# A nanobody against a Cellulomonas DUF86 protein

The target is a DUF86 domain-containing protein from Cellulomonas, possibly one domain of the full protein. The site considered here is a mostly helical surface that mixes charged, polar and nonpolar side chains.

Target sequence: MKRTTTDLADDALEHLTLIRRYVGEYGLDEEVALDAVALHLSSALDCIGKMPAADRDAACGSEWPQIRSLRNRIAHGYLWIEADVVRGVVREHLDGLEQRLVALVARPDPDV

The binder is a nanobody of 112 residues, with this starting sequence: EVQLVESGGGLVQAGGSLRLSCVASGITISNRFMAWYRQPPGNERDWVATIYDGRTFYADSVKGRFTVSRDNAKNTLYLQMNSLEPEDTATYYCWDHKDNIWGQGTLVTVSS

Computed backbone of the complex, before any changes:
Amino acid sequence: MKRTTTDLADDALEHLTLIRRYVGEYGLDEEVALDAVALHLSSALDCIGKMPAADRDAACGSEWPQIRSLRNRIAHGYLWIEADVVRGVVREHLDGLEQRLVALVARPDPDV
Amino acid sequence: EVQLVESGGGLVQAGGSLRLSCVASGITISNRFMAWYRQPPGNERDWVATIYDGRTFYADSVKGRFTVSRDNAKNTLYLQMNSLEPEDTATYYCWDHKDNIWGQGTLVTVSS
């Protein structure tokens, strides 16, 4: 059975929850927390990248090309060179991304 | 057996307040993605508010007037509705995303 946008958004939200817990426990200036944050951010962005284009655009807004570039860099091990970018995404875009993912999950499906 | 049971609906004059309750059994609601929806007479069910991992999200039409919350000790989800308008007249439903369980609904009628 094919994974729906709702299934992918659920998985992405779980990763964002873990990001918030790491940030809350360790802050963004600790390298060990930043490793965990980057991994979960990459996983969340991978979930979003698997969505149909319209849903992906809804989740990311105008930031999708920038966010896609980040996901590719994290997946290829560039994260440590780009730590300030990961911090910036968490500080400035995490809340908006979460809100848009919540909106995707909250759409009613009377048959499911 | 999982059940969600809404209560607290009724007739209220415009500008008034009501607090809806949704008591859950068969699941523990803490940290779950849960939401309130409403179905105005003769219309489709609309999303109202979501609570997820301690954070809350609202439809634009209710922002600033409605507050979703939960009491983990009582396993109960709440919707505090203030500054009610006739357009808020609807049957209000509690929803649990994970198990796709809906309550039976509670009717709110807002008169002029």
């Amino acid at each position: 059975m094919k994974r729906t946008t709702t299934d992918l958004a659920d998985d992405a939200l779980e990763h964002l929850t873990l990001i918030r817990r790491y940030v809350g426990e360790y802050g963004l200036d600790e390298e060990v927390a930043l490793d965990a944050v980057a991994l979960h951010l990459s996983s969340a962005l991978d979930c979003i990248g698997k969505m149909p284009a319209a849903d992906r655009d809804a989740a990311c807004g105008s930031e999708w090309p920038q966010i896609r570039s980040l996901r590719n860099r994290i997946a290829h091990g560039y994260l440590w060179i780009e730590a300030d970018v990961v911090r910036g995404v968490v500080r400035e875009h995490l809340d908006g991304l979460e809100q848009r993912l919540v909106a995707l999950v909250a759409r009613p499906d009377p048959d499911v | 057996e999982v059940q969600l049971v809404e209560s607290g609906g009724g007739l209220v004059q415009a500008g008034g307040s009501l607090r809806l309750s949704c008591v859950a059994s068969g699941i523990t609601i803490s940290n779950r993605f849960m939401a309130w929806y409403r179905q105005p007479p003769g219309n489709e069910r609309d999303w109202v508010a979501t609570i997820y991992d301690g954070r809350t999200f609202y439809a634009d039409s209710v922002k600033g007037r409605f507050t979703v919350s939960r009491d983990n000790a009582k396993n109960t989800l709440y919707l505090q509705m203030n500054s009610l308008e006739p357009e808020d007249t609807a049957t209000y439903y509690c929803w649990d995303h994970k198990d796709n369980i809906w309550g039976q609904g509670t009717l709110v009628t807002v008169s002029s």

Every verdict on binding rests on predicted structures, so structures and outcomes alike are computed rather than measured. Each step mutates the running best, initially the starting design, which has no reliably predicted position on the target.

## Step 1: F33N

What verdict describes the predicted binding consequence of F33N?

Decline. Binder position 33, in CDR1, trades an aromatic ring for a small polar amide. Neither design is placed reliably on the target, so contacts cannot explain the loss, and the starting design stays.

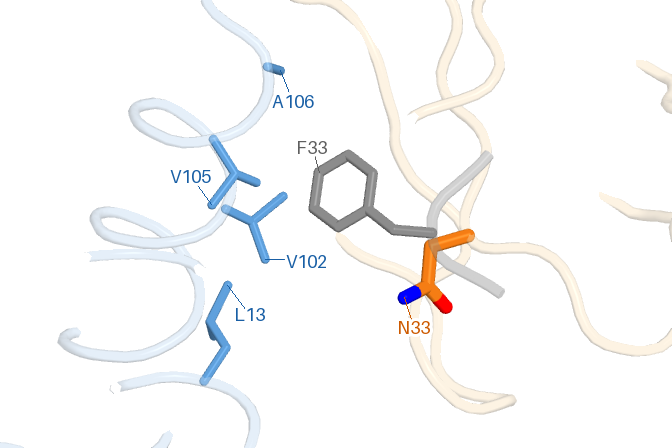
F33N near target L13, V102, V105 and A106, with the old side chain gray, the new one orange and target residues blue. Dashes in these pictures mark polar contacts in a single prediction; the discussion ignores those that don't recur across predictions.

## Step 2: F33I/D99S

Where does F33I/D99S land relative to the running best?

About on par, by prediction. Isoleucine keeps binder position 33 nonpolar, while serine removes a negative charge from CDR3. The pose remains uncertain, and neither mutation is kept.

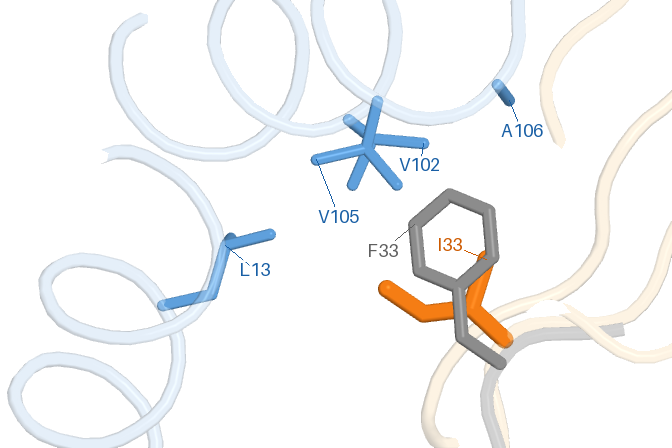
F33I with target L13, V102, V105 and A106.

## Step 3: F57L

In short, what is the expected effect of F57L on binding?

It is expected to diminish binding. Leucine keeps this CDR2 position hydrophobic but lacks the broad, flat ring. Without a trustworthy pose, no particular contact can be blamed. The binder keeps F57.

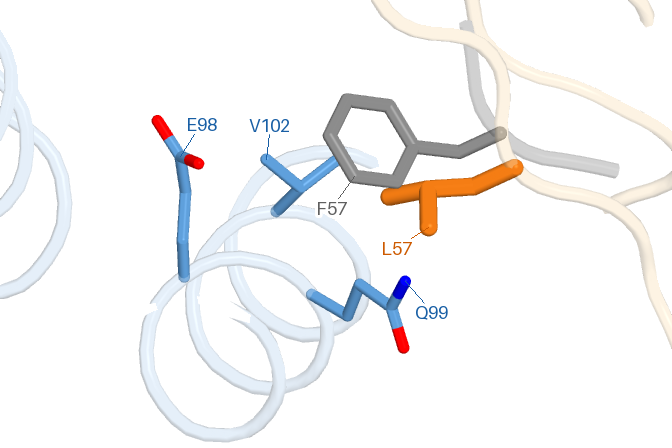
F57L with target E98, Q99 and V102.

## Step 4: R55Q/N100Q

What is the modelled binding consequence of R55Q/N100Q?

Decline. The binder loses a positive charge in CDR2 and lengthens an amide side chain in CDR3. Its placement is still unresolved, so the cause is unknown, and the pair is dropped.

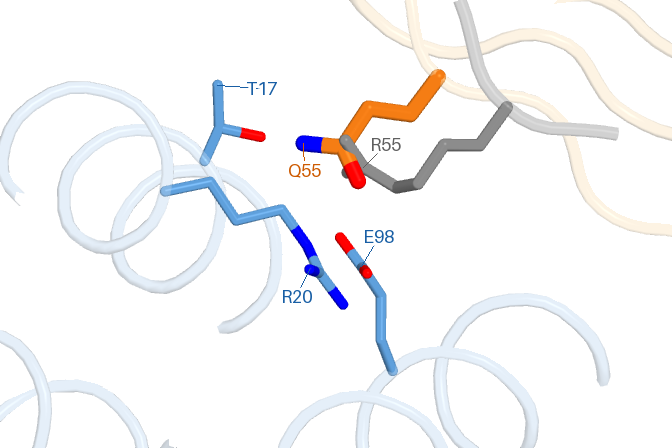
R55Q with target T17, R20 and E98.

## Step 5: R55L

Where is R55L predicted to land against the running best?

Below it. Binder position 55 alone changes, from long and charged to shorter and hydrophobic. This suggests that arginine supplies something leucine cannot, though no dependable pose shows what. R55 stays.

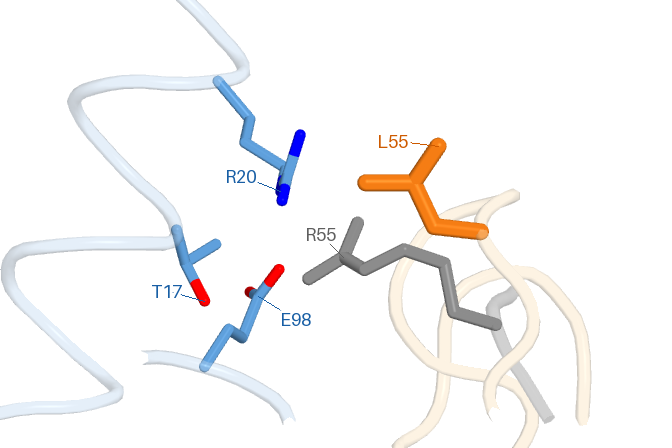
R55L with target T17, R20 and E98.

## Step 6: R55E

Briefly, what is R55E expected to do to binding?

It is expected to weaken it. The charge at binder position 55 is reversed, and the pose is again uncertain. Since leucine also loses, the simplest inference is that losing arginine is itself costly. The starting design stands.

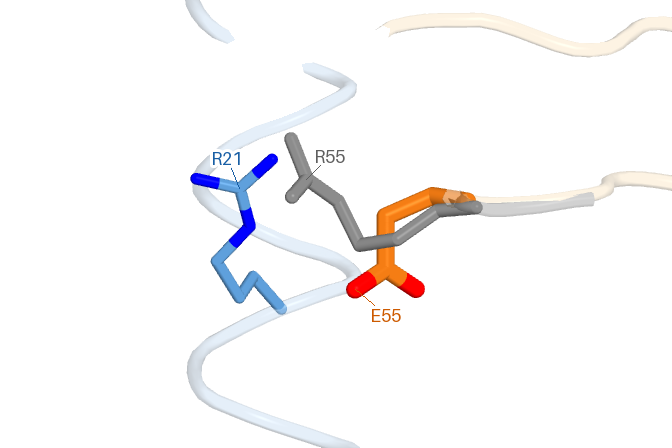
R55E near target R21, with the old binder laid onto the new pose.

## Step 7: F33V/N100S

Which word sums up the predicted effect of F33V/N100S on binding?

Decline. Both binder side chains shrink, the CDR1 residue staying nonpolar and the CDR3 residue polar. There are no reliable contacts to explain the result, and both mutations are discarded.

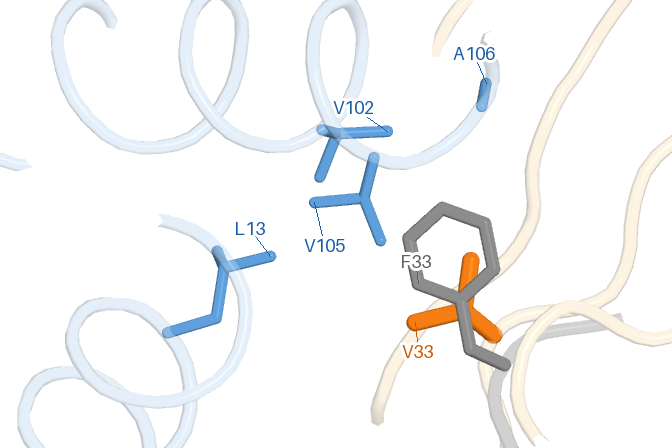
F33V with target L13, V102, V105 and A106.

## Step 8: W95R

Where does W95R land relative to the running best?

Far above it in predicted binding. Replacing a bulky indole with a flexible, charged side chain at the base of CDR3 gives the binder a well-defined pose.

Yet binder R95 only grazes target V105, which does not explain so large a gain. Removing tryptophan may let the surrounding face settle against the target. W95R is carried forward.

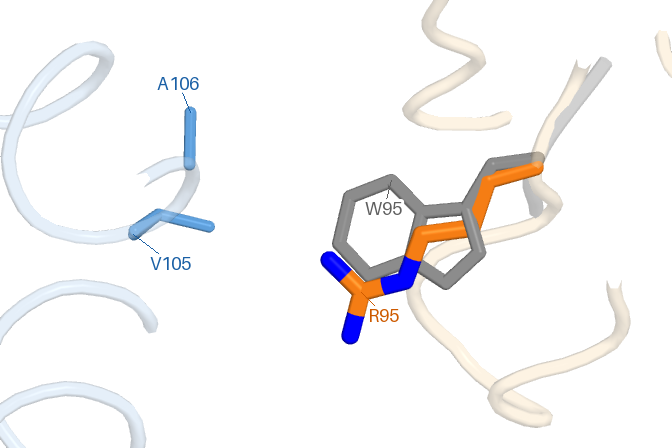
W95R with target V105 and A106.

## Step 9: F33E/R55H

In brief, what effect on binding is expected from F33E/R55H?

It is expected to diminish binding greatly. In the running best, binder F33 rests against target V102 and V105. Binder R55 forms a salt bridge with target E98 and lies against target R20 despite their like charges.

The variant loses its defined pose and is rejected. A carboxylate beside valines could be costly, as could replacing arginine with a shorter, mostly neutral histidine, but this step cannot separate them.

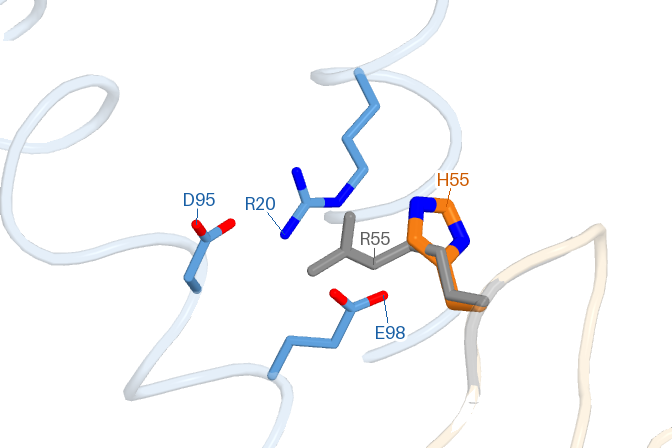
R55H near target R20, D95 and E98, with the variant laid onto the earlier design's pose.

## Step 10: F33N/D53E

What verdict describes the computed binding consequence of F33N/D53E?

Improvement. Binder D53, in CDR2, only brushes target T17 and R21, whereas E53, one methylene longer, packs against T17 and forms a salt bridge with R21. Binder N33 gives up the ring's packing on target V102 and V105, keeping a faint touch on V105. Elsewhere, binder framework residue W47 gains contact with target A103.

The longer acid is a plausible cause, especially as F33N alone loses in step 1, but that is a different background and D53E is never isolated. Both mutations join the running best.

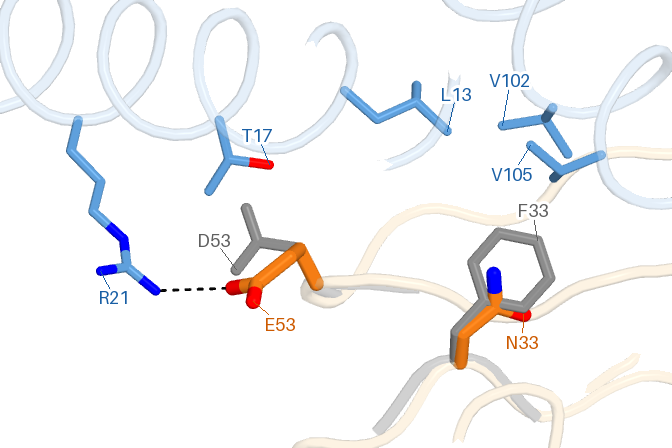
F33N/D53E with target L13, T17, R21, V102 and V105.

## Step 11: Y52S/R55W

Where does Y52S/R55W stand against the running best?

Far below it, by prediction. Binder Y52, in CDR2, normally leans on target L13 and hydrogen-bonds to T17, while binder R55 now pairs with target D95 as well as E98.

The variant docks differently: its W55 hydrogen-bonds to target E63 and lies among Q66, I67, V89 and H93, and its S52 makes only glancing contacts. Losing the original CDR2 interactions probably outweighs these new ones. Neither mutation is kept.

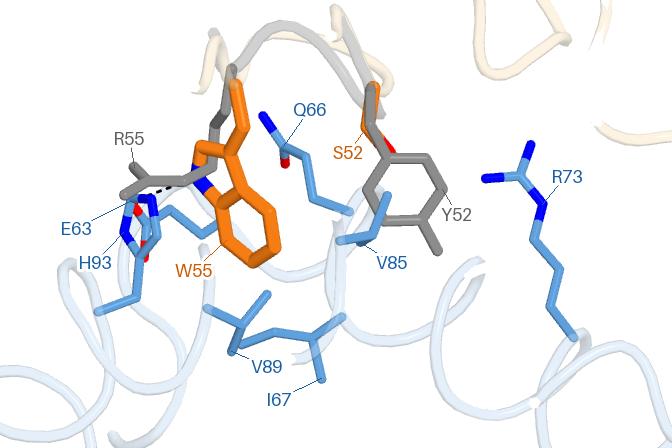
Y52S/R55W near target E63, Q66, I67, R73, V85, V89 and H93, with the old binder laid onto the new pose.

## Step 12: Y52F/R55S

Put briefly, how is Y52F/R55S expected to affect binding?

It is expected to weaken binding sharply. Phenylalanine lacks the hydroxyl that can bond to target T17, and serine has neither the length nor the charge to pair with target D95 and E98. Either loss could explain why the binder can no longer be placed with confidence. The running best is unchanged.

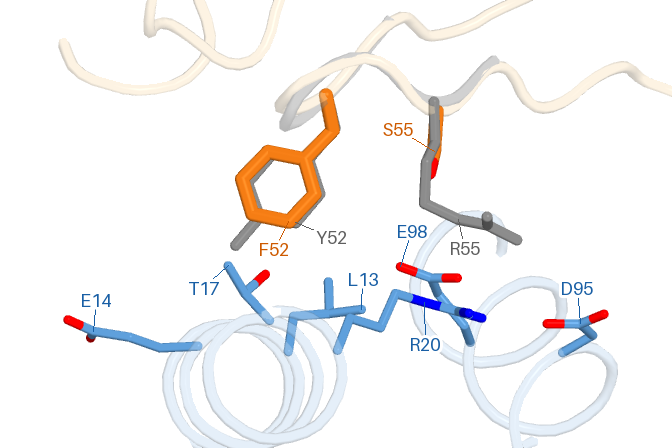
Y52F/R55S near target L13, E14, T17, R20, D95 and E98, with the variant laid onto the earlier design's pose.

## Step 13: E53D/H97Y

What is the predicted binding consequence of E53D/H97Y?

Decline, and a large one. E53D shortens the acid that reaches target R21. H97Y puts a larger ring in CDR3, where histidine hydrogen-bonds to target D10 and sits against V105.

No reliable pose survives, and the pair is dropped. Aspartate at binder position 53 allows a defined pose in step 8, which casts suspicion on tyrosine, although position 33 also differs there.

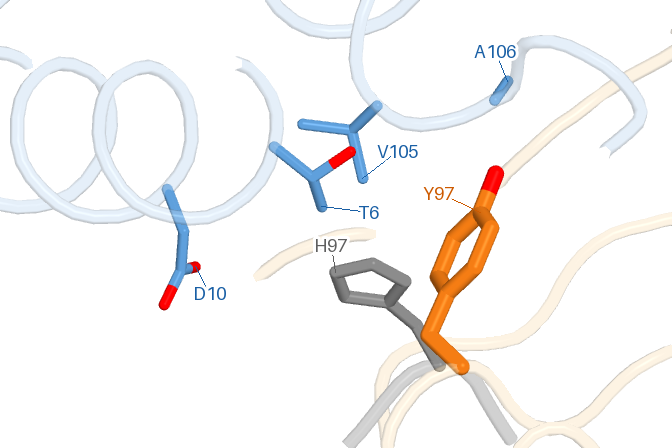
H97Y with target T6, D10, V105 and A106.

## Step 14: F57Y

Where is F57Y predicted to land relative to the running best?

Far below it. Binder F57 lies across target E98, Q99 and V102. Tyrosine keeps that packing and adds a hydrogen bond to E98, but the salt bridges from binder E53 to target R21 and from binder R55 to target D95 disappear.

Accommodating the hydroxyl may displace CDR2, so that a local gain costs more elsewhere. F57 stays.

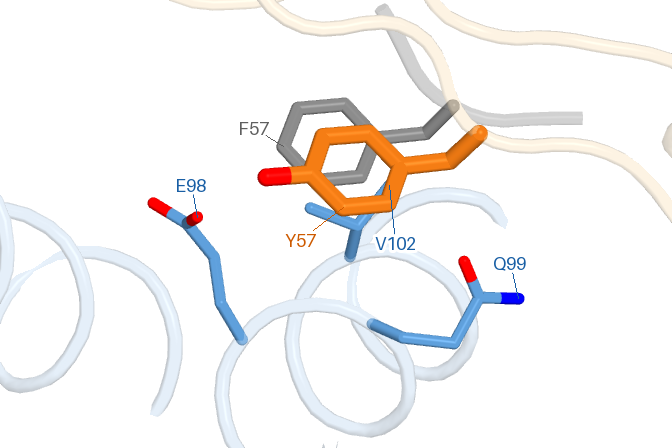
F57Y with target E98, Q99 and V102.

## Step 15: E53H/H97N

What, in short, is the expected effect of E53H/H97N on binding?

It is expected to diminish binding greatly. Binder H53 contacts target L13 and hydrogen-bonds to T17, but the salt bridge to R21 is gone. Binder N97 leaves target D10 and V105 for the A106 backbone and P108.

The pose shifts: binder W47 moves from target A103 to R107, binder R95 engages target P108, binder Y52 loses its bond to target T17, and binder R55 comes off target R20. The replacement contacts appear to be a poor trade, and both mutations are discarded.

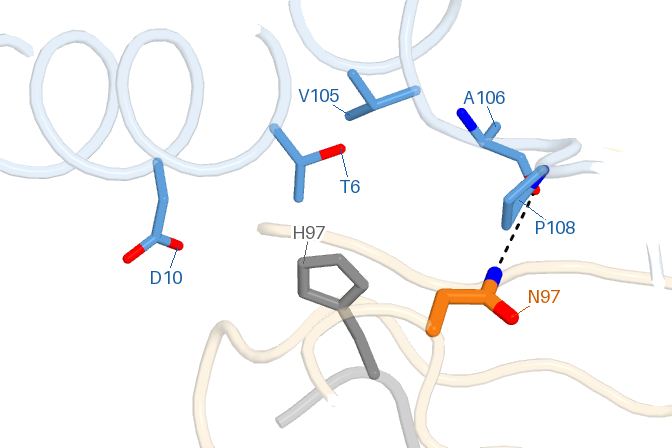
H97N with target T6, D10, V105, A106 and P108.

## Step 16: H97K

Which verdict gives the modelled binding consequence of H97K?

Decline. Lysine still rests on target V105 but loses the hydrogen bond to target D10, and no salt bridge replaces it despite the opposite charges. Histidine's rigid ring probably positions a bonding nitrogen better than a flexible chain does. The binder keeps H97.

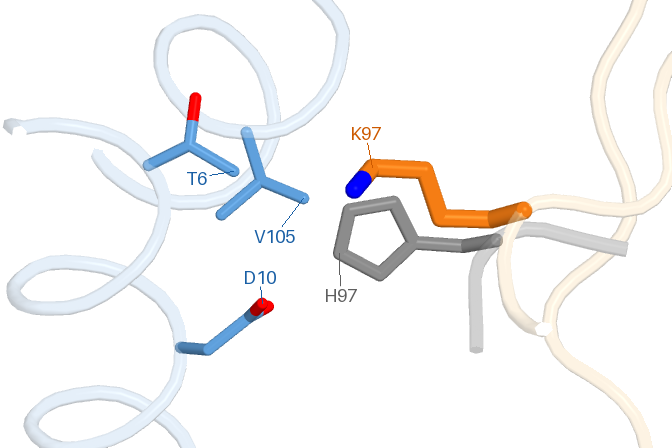
H97K with target T6, D10 and V105.

## Step 17: N33Q/Y52R

Where does N33Q/Y52R land relative to the running best?

Above it in predicted binding. Binder R52 preserves tyrosine's packing on target L13 and hydrogen bond to T17, and adds a bond to the L13 backbone and a salt bridge with E14. Binder Q33, like N33, only skims target V105.

The contacts point to arginine as the likelier cause, though it is not tested alone. The gain comes despite binder E53 now lying near the like-charged target E14. Both mutations are carried forward.

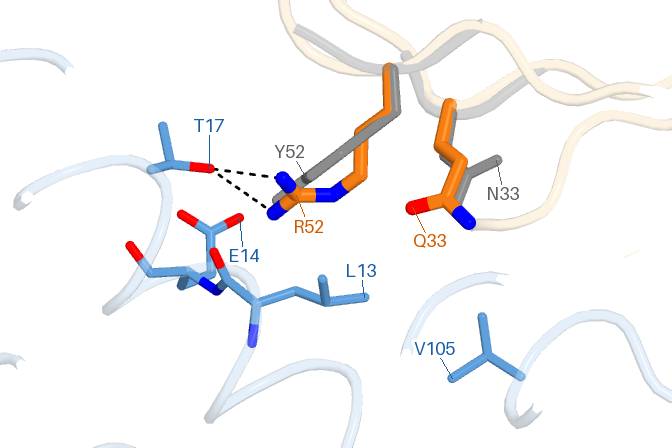
N33Q/Y52R with target L13, E14, T17 and V105.

## Step 18: T50Y/F57I

Briefly, what is T50Y/F57I expected to do to binding?

It is expected to diminish it. In CDR2, tyrosine extends binder position 50 from target V102 onto V105 as well, while binder I57 keeps target E98 and V102 but loses Q99.

Binder R52 gains a salt bridge with target D10 but loses its hydrogen bonds to L13 and T17, and binder H97 no longer packs against D10. Either mutation might unsettle these neighbours, and neither is kept.

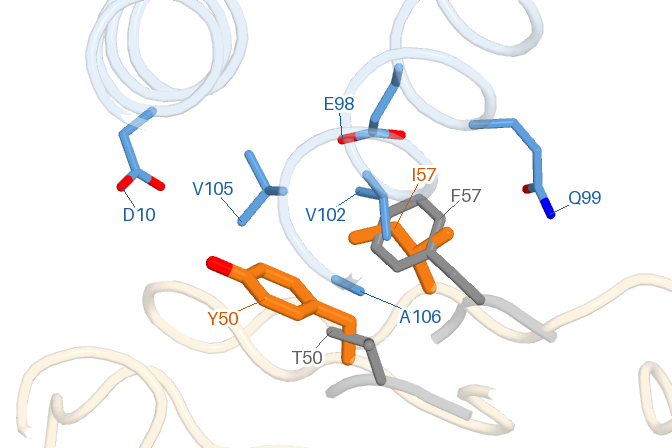
T50Y/F57I with target D10, E98, Q99, V102, V105 and A106.

## The resulting design: F33Q/Y52R/D53E/W95R

The overall best comes from step 17. It has a confidently modelled interface and is predicted to bind far better than the start.

Its sequence is: EVQLVESGGGLVQAGGSLRLSCVASGITISNRQMAWYRQPPGNERDWVATIREGRTFYADSVKGRFTVSRDNAKNTLYLQMNSLEPEDTATYYCRDHKDNIWGQGTLVTVSS

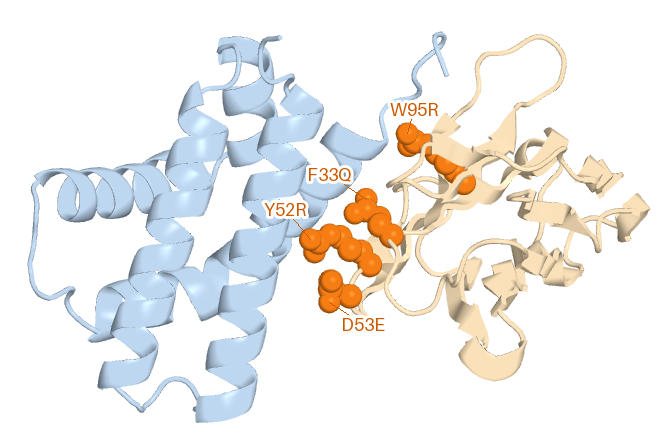
The final complex, with the target pale blue, the binder pale orange and side chains that differ from the start as orange spheres.

## What this target wants from a binder

The predictions favor a CDR2 with long, charged side chains matched to the target's helices. Binder R52 engages target L13, E14 and T17, binder E53 reaches target R21, and binder R55 pairs with target D95 and E98.

They also favor close packing around target V102, A103 and A106, supplied between them by binder Y37, W47, T50 and F57, with the binder Y58 backbone bonding to target Q99. Phenylalanine fares best of the residues tried at binder position 57, and histidine at 97, where it spans target D10 and V105. Arginine is strongly preferred to tryptophan at binder position 95 despite making little contact, and position 33 can hold a neutral amide in the later designs.

The predictions argue against replacing binder R55 or H97, shrinking F57 or adding a hydroxyl to it, and accepting a new local contact at the expense of established salt bridges and hydrogen bonds.